User: The target is the group-specific protein from Paenibacillaceae.

Target sequence: MEDLNNRYNRLVEKEDQLLEELETIETYVDGMLSYTHKEGDRFQMTMIEGILNAVFALESDRRQHLLHVRFEKAMLSCRLQKQV

Starting minibinder: MTEKEAKKKRKKFLKKLVKLAKELLKKGDKFKAYKILADLAYDEVDKALEAAKSPEEIMYAKEDFDSSKDVITAIFSGDSEESKEEFEELLKNN

Every structure and effect discussed here is a computational prediction, not a measurement.

What do the binder swaps Y42Q and V45W do to binding?

Expert: They are predicted to impair it severely. In helix 2 of the starting binder, Y42 rests against target R63 and L67, and V45 against L67 and F71. The variant has no reliable docking, and either swap could be responsible.

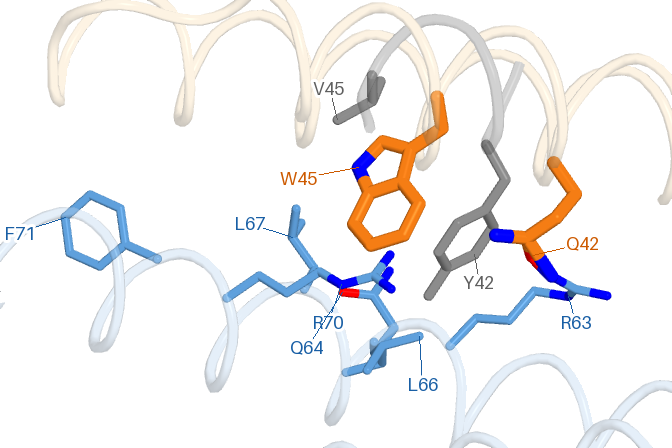
Y42Q and V45W near target R63, L67 and F71, with old side chains gray, new ones orange and target residues blue. Only one of the repeated predictions is pictured each time, with dashes for its possible hydrogen bonds; a bond that most other predictions lack is treated as absent in the text.

User: How would you characterise D39S with I58K?

Expert: Very unfavourable: predicted binding suffers. D39 forms a salt bridge with target R63, though it also lies near the like-charged E26. I58, in helix 3, touches target A74 and M75. Losing the bridge or putting charge on that nonpolar patch might explain why no convincing complex forms.

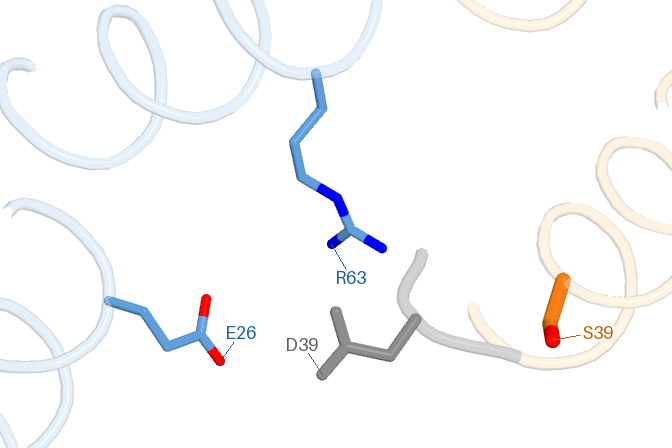
D39S near target E26 and R63, overlaid on the parent's pose.

User: Do Y42M and P55Y leave affinity intact?

Expert: No, predicted affinity drops. M42 still meets target R63 and L67, and Y55, in helix 3, meets M75 as proline does, so the contacts don't explain it.

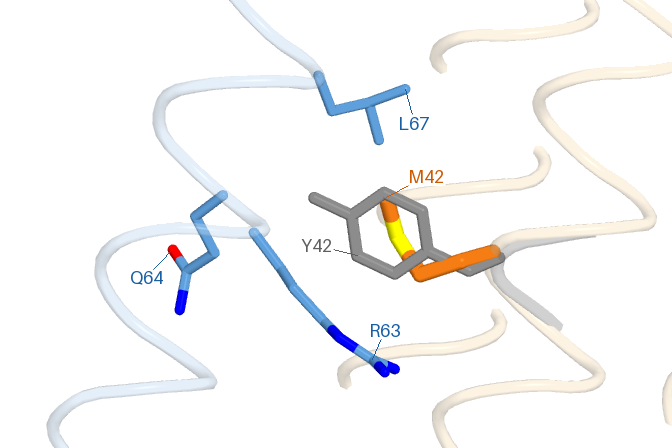
Y42M beside target R63, Q64 and L67.

User: Is F31N with L49F a downgrade from the parent?

Expert: Yes, a large predicted downgrade, with no dependable pose. In helix 2, F31 lies against target E49, L52 and F56, and L49 against R70 and F71. Asparagine gives up a broad nonpolar surface, while phenylalanine may crowd the other site.

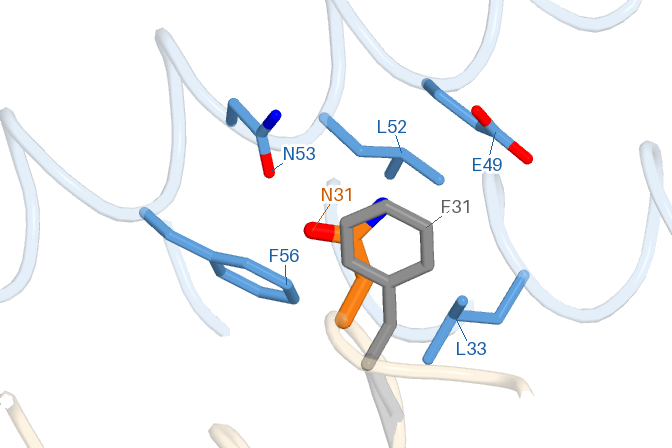
F31N beside target E49, L52 and F56.

User: Should K35N and I58M go into affinity maturation?

Expert: No, they seem to undermine modelled binding badly, leaving the docking uncertain. K35, in helix 2, pairs with target E26 and E59 and touches V29. Short, neutral asparagine cannot make those salt bridges, though changing the contact of I58 with target A74 and M75 may also matter.

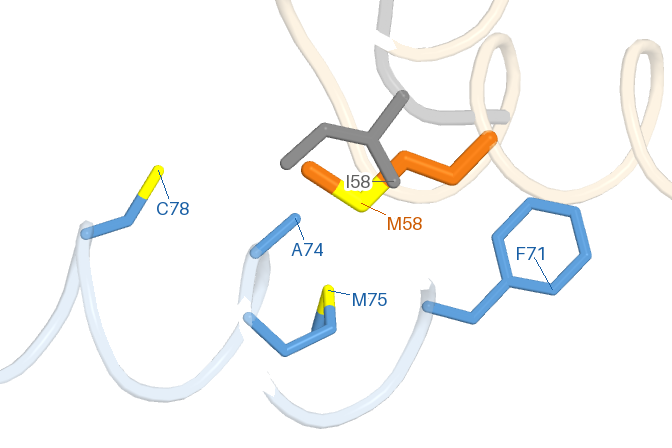
I58M near target F71, A74, M75 and C78.

User: In what direction, if any, does V45L move binding?

Expert: Sharply downward in the prediction, with no credible pose left. Leucine is also hydrophobic, so the space valine fills against target L67 and F71 probably tolerates little extra bulk or change of shape.

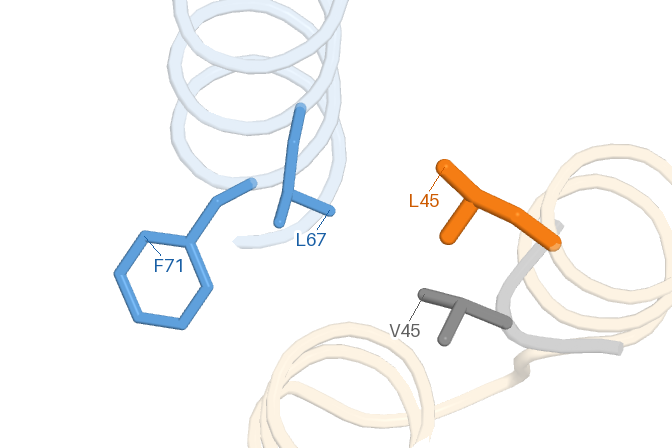
V45L beside target L67 and F71.

User: What do S54G and I58E do to binding?

Expert: They are expected to impair it greatly, and the binder finds no settled position. S54, in a loop, only grazes target C78. Glycine may loosen that loop, while glutamate brings charge to the nonpolar target A74 and M75.

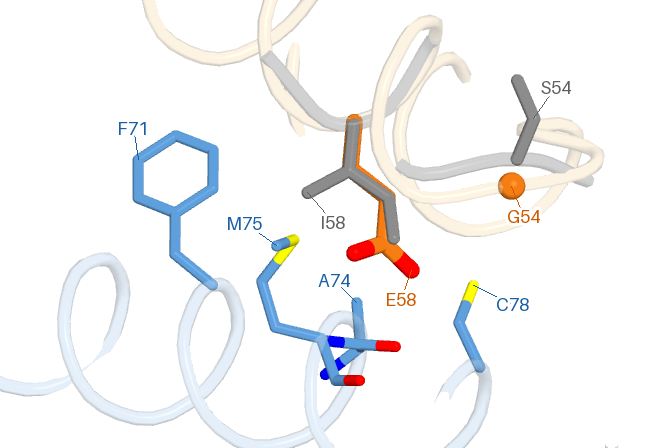
I58E and S54G near target A74, M75 and C78, overlaid on the parent's pose.

User: How would you describe the effect of I58A with L91I?

Expert: Favourable: predicted binding improves, and this variant becomes the parent. A58 touches target F71 instead of A74 and M75, and binder M59 also reaches F71, while Y42 loses target L67. Helix 3 may sit differently, but L91I could contribute too, although position 91, in helix 4, makes no lasting target contact with either residue.

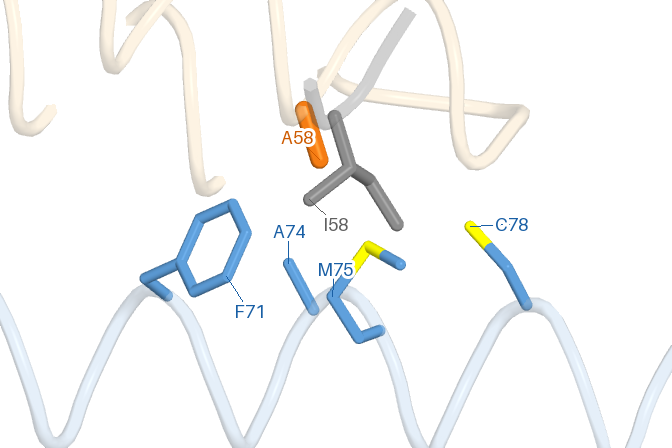
I58A near target F71, A74, M75 and C78.

User: Is affinity intact after A38K?

Expert: Predicted affinity actually increases greatly, so this becomes the parent. A38, in helix 2, has no consistent target contact, and lysine only brushes target S60. However, K35 gains target F56 and Y42 regains L67. The benefit may be indirect, or reflect positive charge near an acidic stretch of the target.

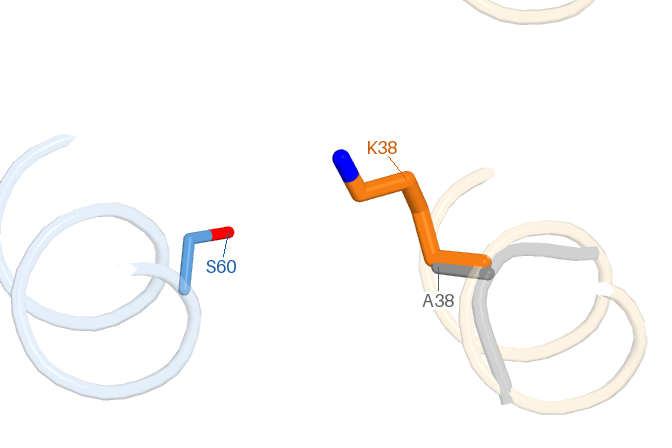
A38K beside target S60.

User: Should F65D be considered a downgrade?

Expert: Yes, a steep one in the prediction, with no trustworthy docking. F65, in helix 3, covers target L67. Aspartate removes the ring and sets a charge against a hydrophobic side chain, probably a costly exchange.

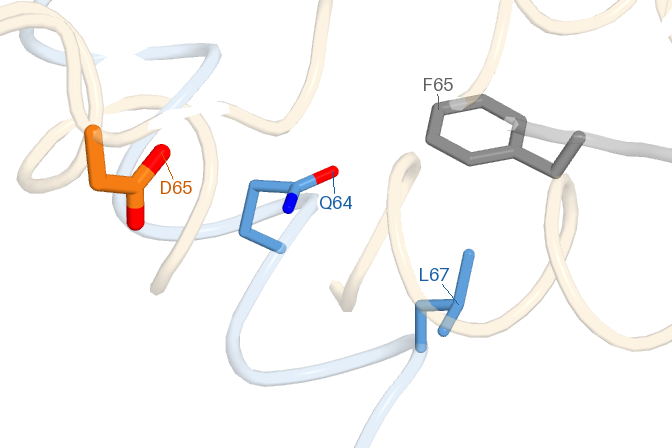
F65D near target Q64 and L67, overlaid on the parent's pose.

User: Do D43W and F65Y belong in affinity maturation?

Expert: No, they appear to weaken predicted binding. In helix 2, W43 loses the faint contact aspartate makes with target R63, while Y65 stays on L67. Either that loss or tyrosine's added hydroxyl could be the cost.

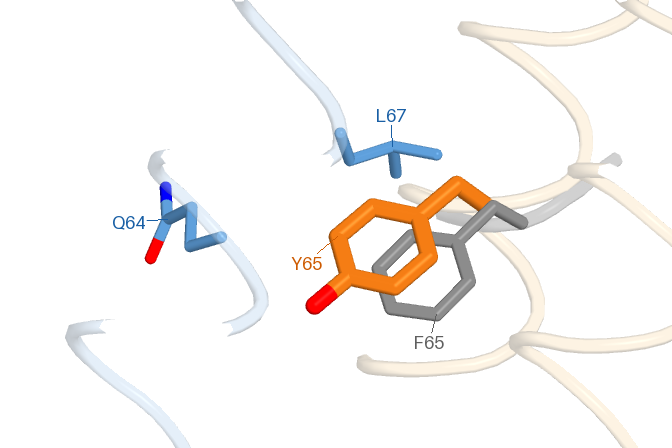
F65Y beside target Q64 and L67.

User: Which way do D43W and D46W move binding?

Expert: Far downward, as modelled. D46, in helix 2, forms salt bridges with target R63 and R70. W46 still leans on R70 but makes neither bridge, and W43 has no stable contact. K35 also loses packing with target E59, and Y42 with L67. The missing bridges are a likely cause, though D46W is not isolated.

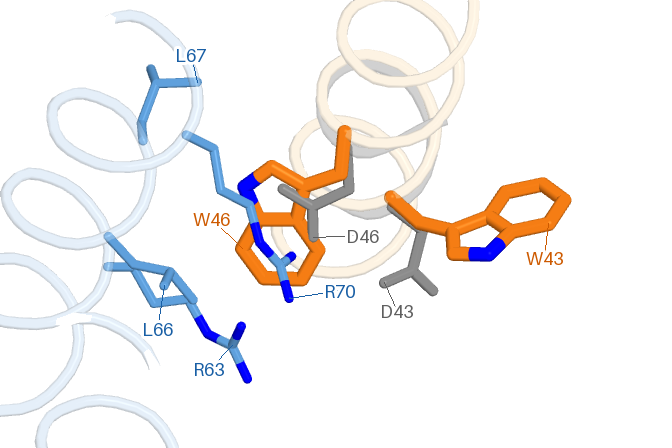
D46W and D43W near target R63, L67 and R70.

User: What happens to binding with P55Y and K69T?

Expert: They are predicted to impair it heavily. P55 touches target M75 and C78, whereas tyrosine touches M75 and R79. In helix 3, T69 loses lysine's light touch on target Q64, and K35 stops packing against E59. The larger ring at 55 may shift the binder.

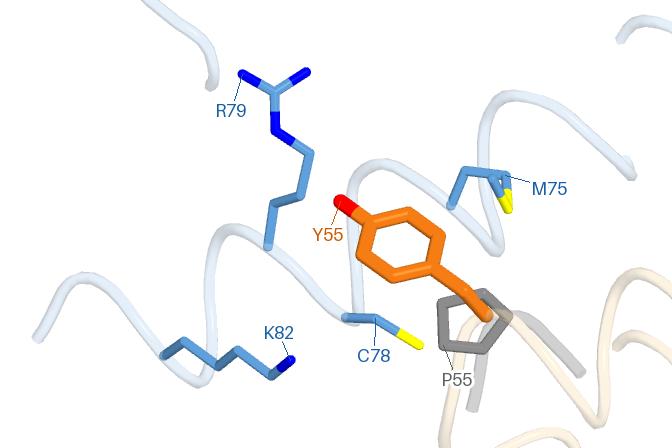
P55Y near target M75, C78 and R79.

User: How would you characterise E23K with K62M?

Expert: Favourable: computed binding improves, and both swaps enter the parent. K62, in helix 3, touches target F71, while methionine reaches both L67 and F71, plausibly suiting that hydrophobic surface better. D39 no longer sits close to target E26, though Y42 loses L67. Position 23, in helix 1, stays off the interface, but its charge reversal could still contribute.

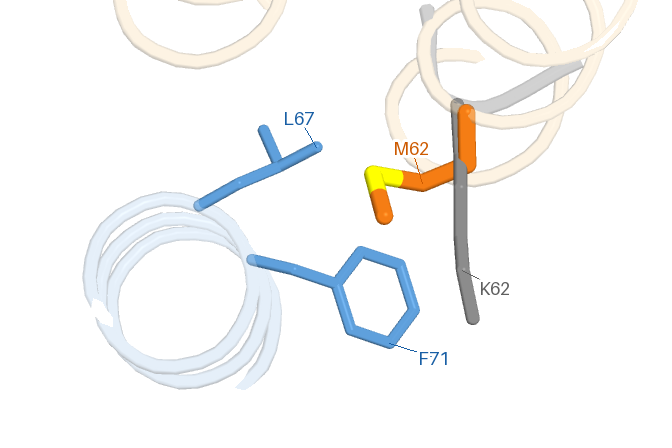
K62M beside target L67 and F71.

User: Do A58L and K69N preserve affinity?

Expert: Yes, predicted affinity is essentially intact, and the parent stays. L58 adds target A74 and M75 to alanine's contact with F71, N69 skims Q64 as lysine does, and D46 loses packing against R70. The extra contacts bring no net gain, and position 58 apparently need not be tiny.

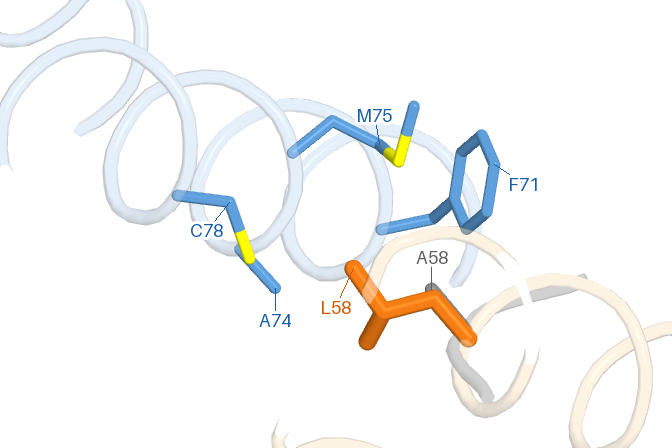
A58L near target F71, A74, M75 and C78.

User: Is P55D with K69L a downgrade?

Expert: No, essentially a lateral move in the prediction, so neither is kept. D55 holds target M75 but loses C78, and L69 still only grazes Q64. Neither proline nor lysine seems indispensable here.

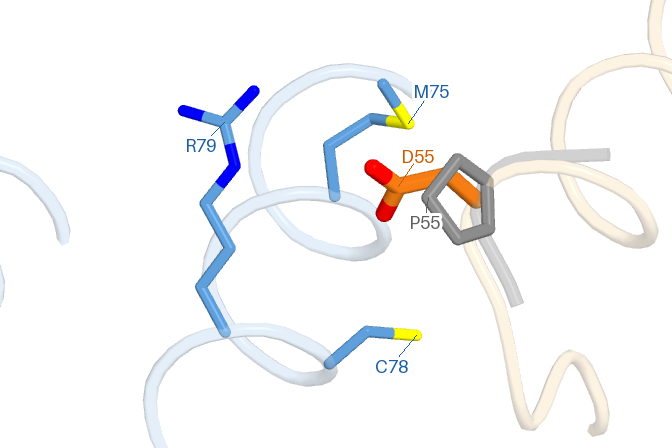
P55D near target M75, C78 and R79.

User: Should Y42T and K69L go forward into maturation?

Expert: No, they seem to undermine predicted binding severely. T42 still touches target R63 and L69 brushes Q64, while K35 gains a salt bridge with D30 and loses packing on E59. Since K69L is tolerated alongside P55D, losing tyrosine's broad ring is the likelier cause.

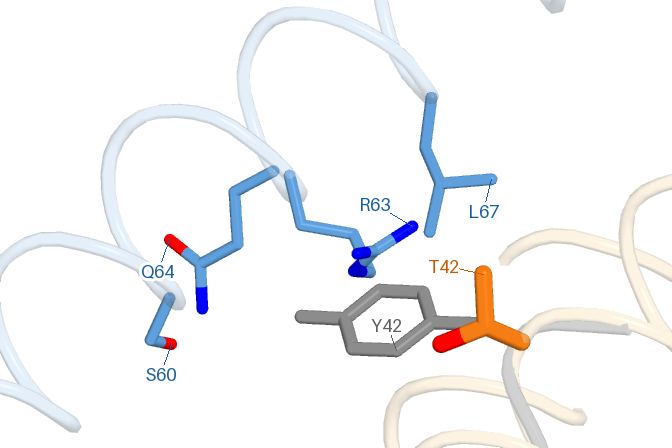
Y42T near target S60, R63, Q64 and L67.

User: Where do Y42H and V45M take binding?

Expert: Steeply downward, by prediction. H42 touches target L67 as well as R63, and binder M45 keeps valine's contact with L67. However, D46 loses its bridge to R63, and M62 loses L67. As with V45L, a larger residue at 45 may disturb the fit, though histidine could share the blame.

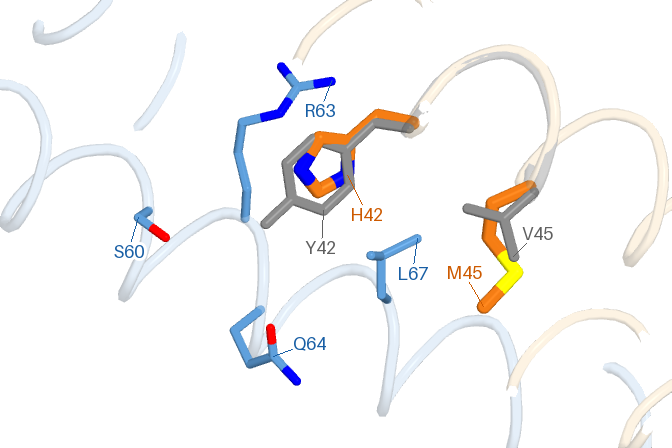
Y42H and V45M near target R63, Q64 and L67.

User: What do P55Y and K69Q do to binding?

Expert: They impair it, according to the prediction. Y55 keeps target M75 but loses C78, Q69 slips away from Q64, and L49 gains L67. Every variant containing P55Y fares worse, which points to the bulky ring, although it never appears alone.

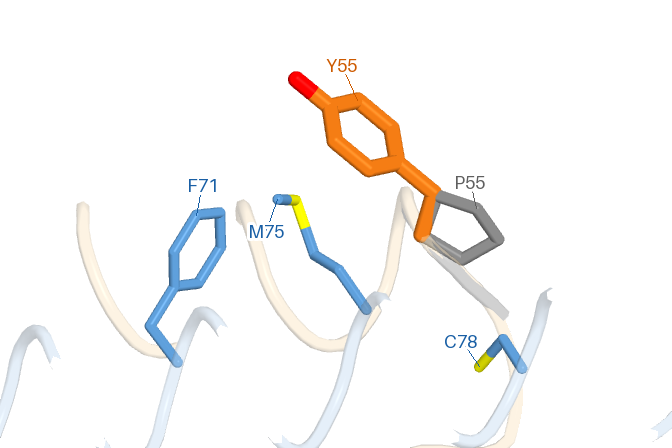
P55Y near target F71, M75 and C78.

User: Which design is best overall, and what does this target want?

Expert: The best carries E23K, A38K, I58A, K62M and L91I. It has a confidently modelled interface and is predicted to bind far better than the start.

Final minibinder: MTEKEAKKKRKKFLKKLVKLAKKLLKKGDKFKAYKILKDLAYDEVDKALEAAKSPEEAMYAMEDFDSSKDVITAIFSGDSEESKEEFEELIKNN

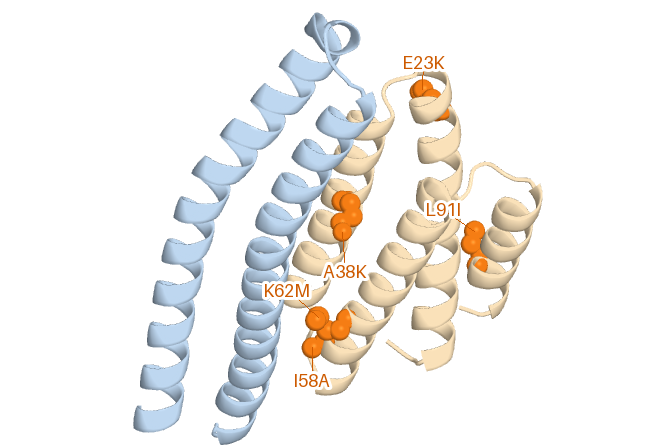
The final complex, with the target pale blue, the binder pale orange and side chains that differ from the start as orange spheres.

The predictions favor nonpolar coverage of target L67 and F71 by binder V45, L49, A58, M59, M62 and F65, with P55 on target M75 and C78. At the other end, binder F31 and Y34 set aromatic rings against target F56. Charges are best matched, with binder K35 pairing with target E59, and D46 with R63 and R70. Tyrosine at 42 is preferred against target R63, and lysine at 38 gives a large predicted gain despite little direct contact.

The clearest things to avoid are leucine at 45 and aspartate at 65. Paired swaps also argue, less firmly, against other large residues at 45, charge at 58, tyrosine at 55, and replacing F31, K35, Y42 or D46. Position 69 appears more forgiving, and position 58 accepts alanine or leucine.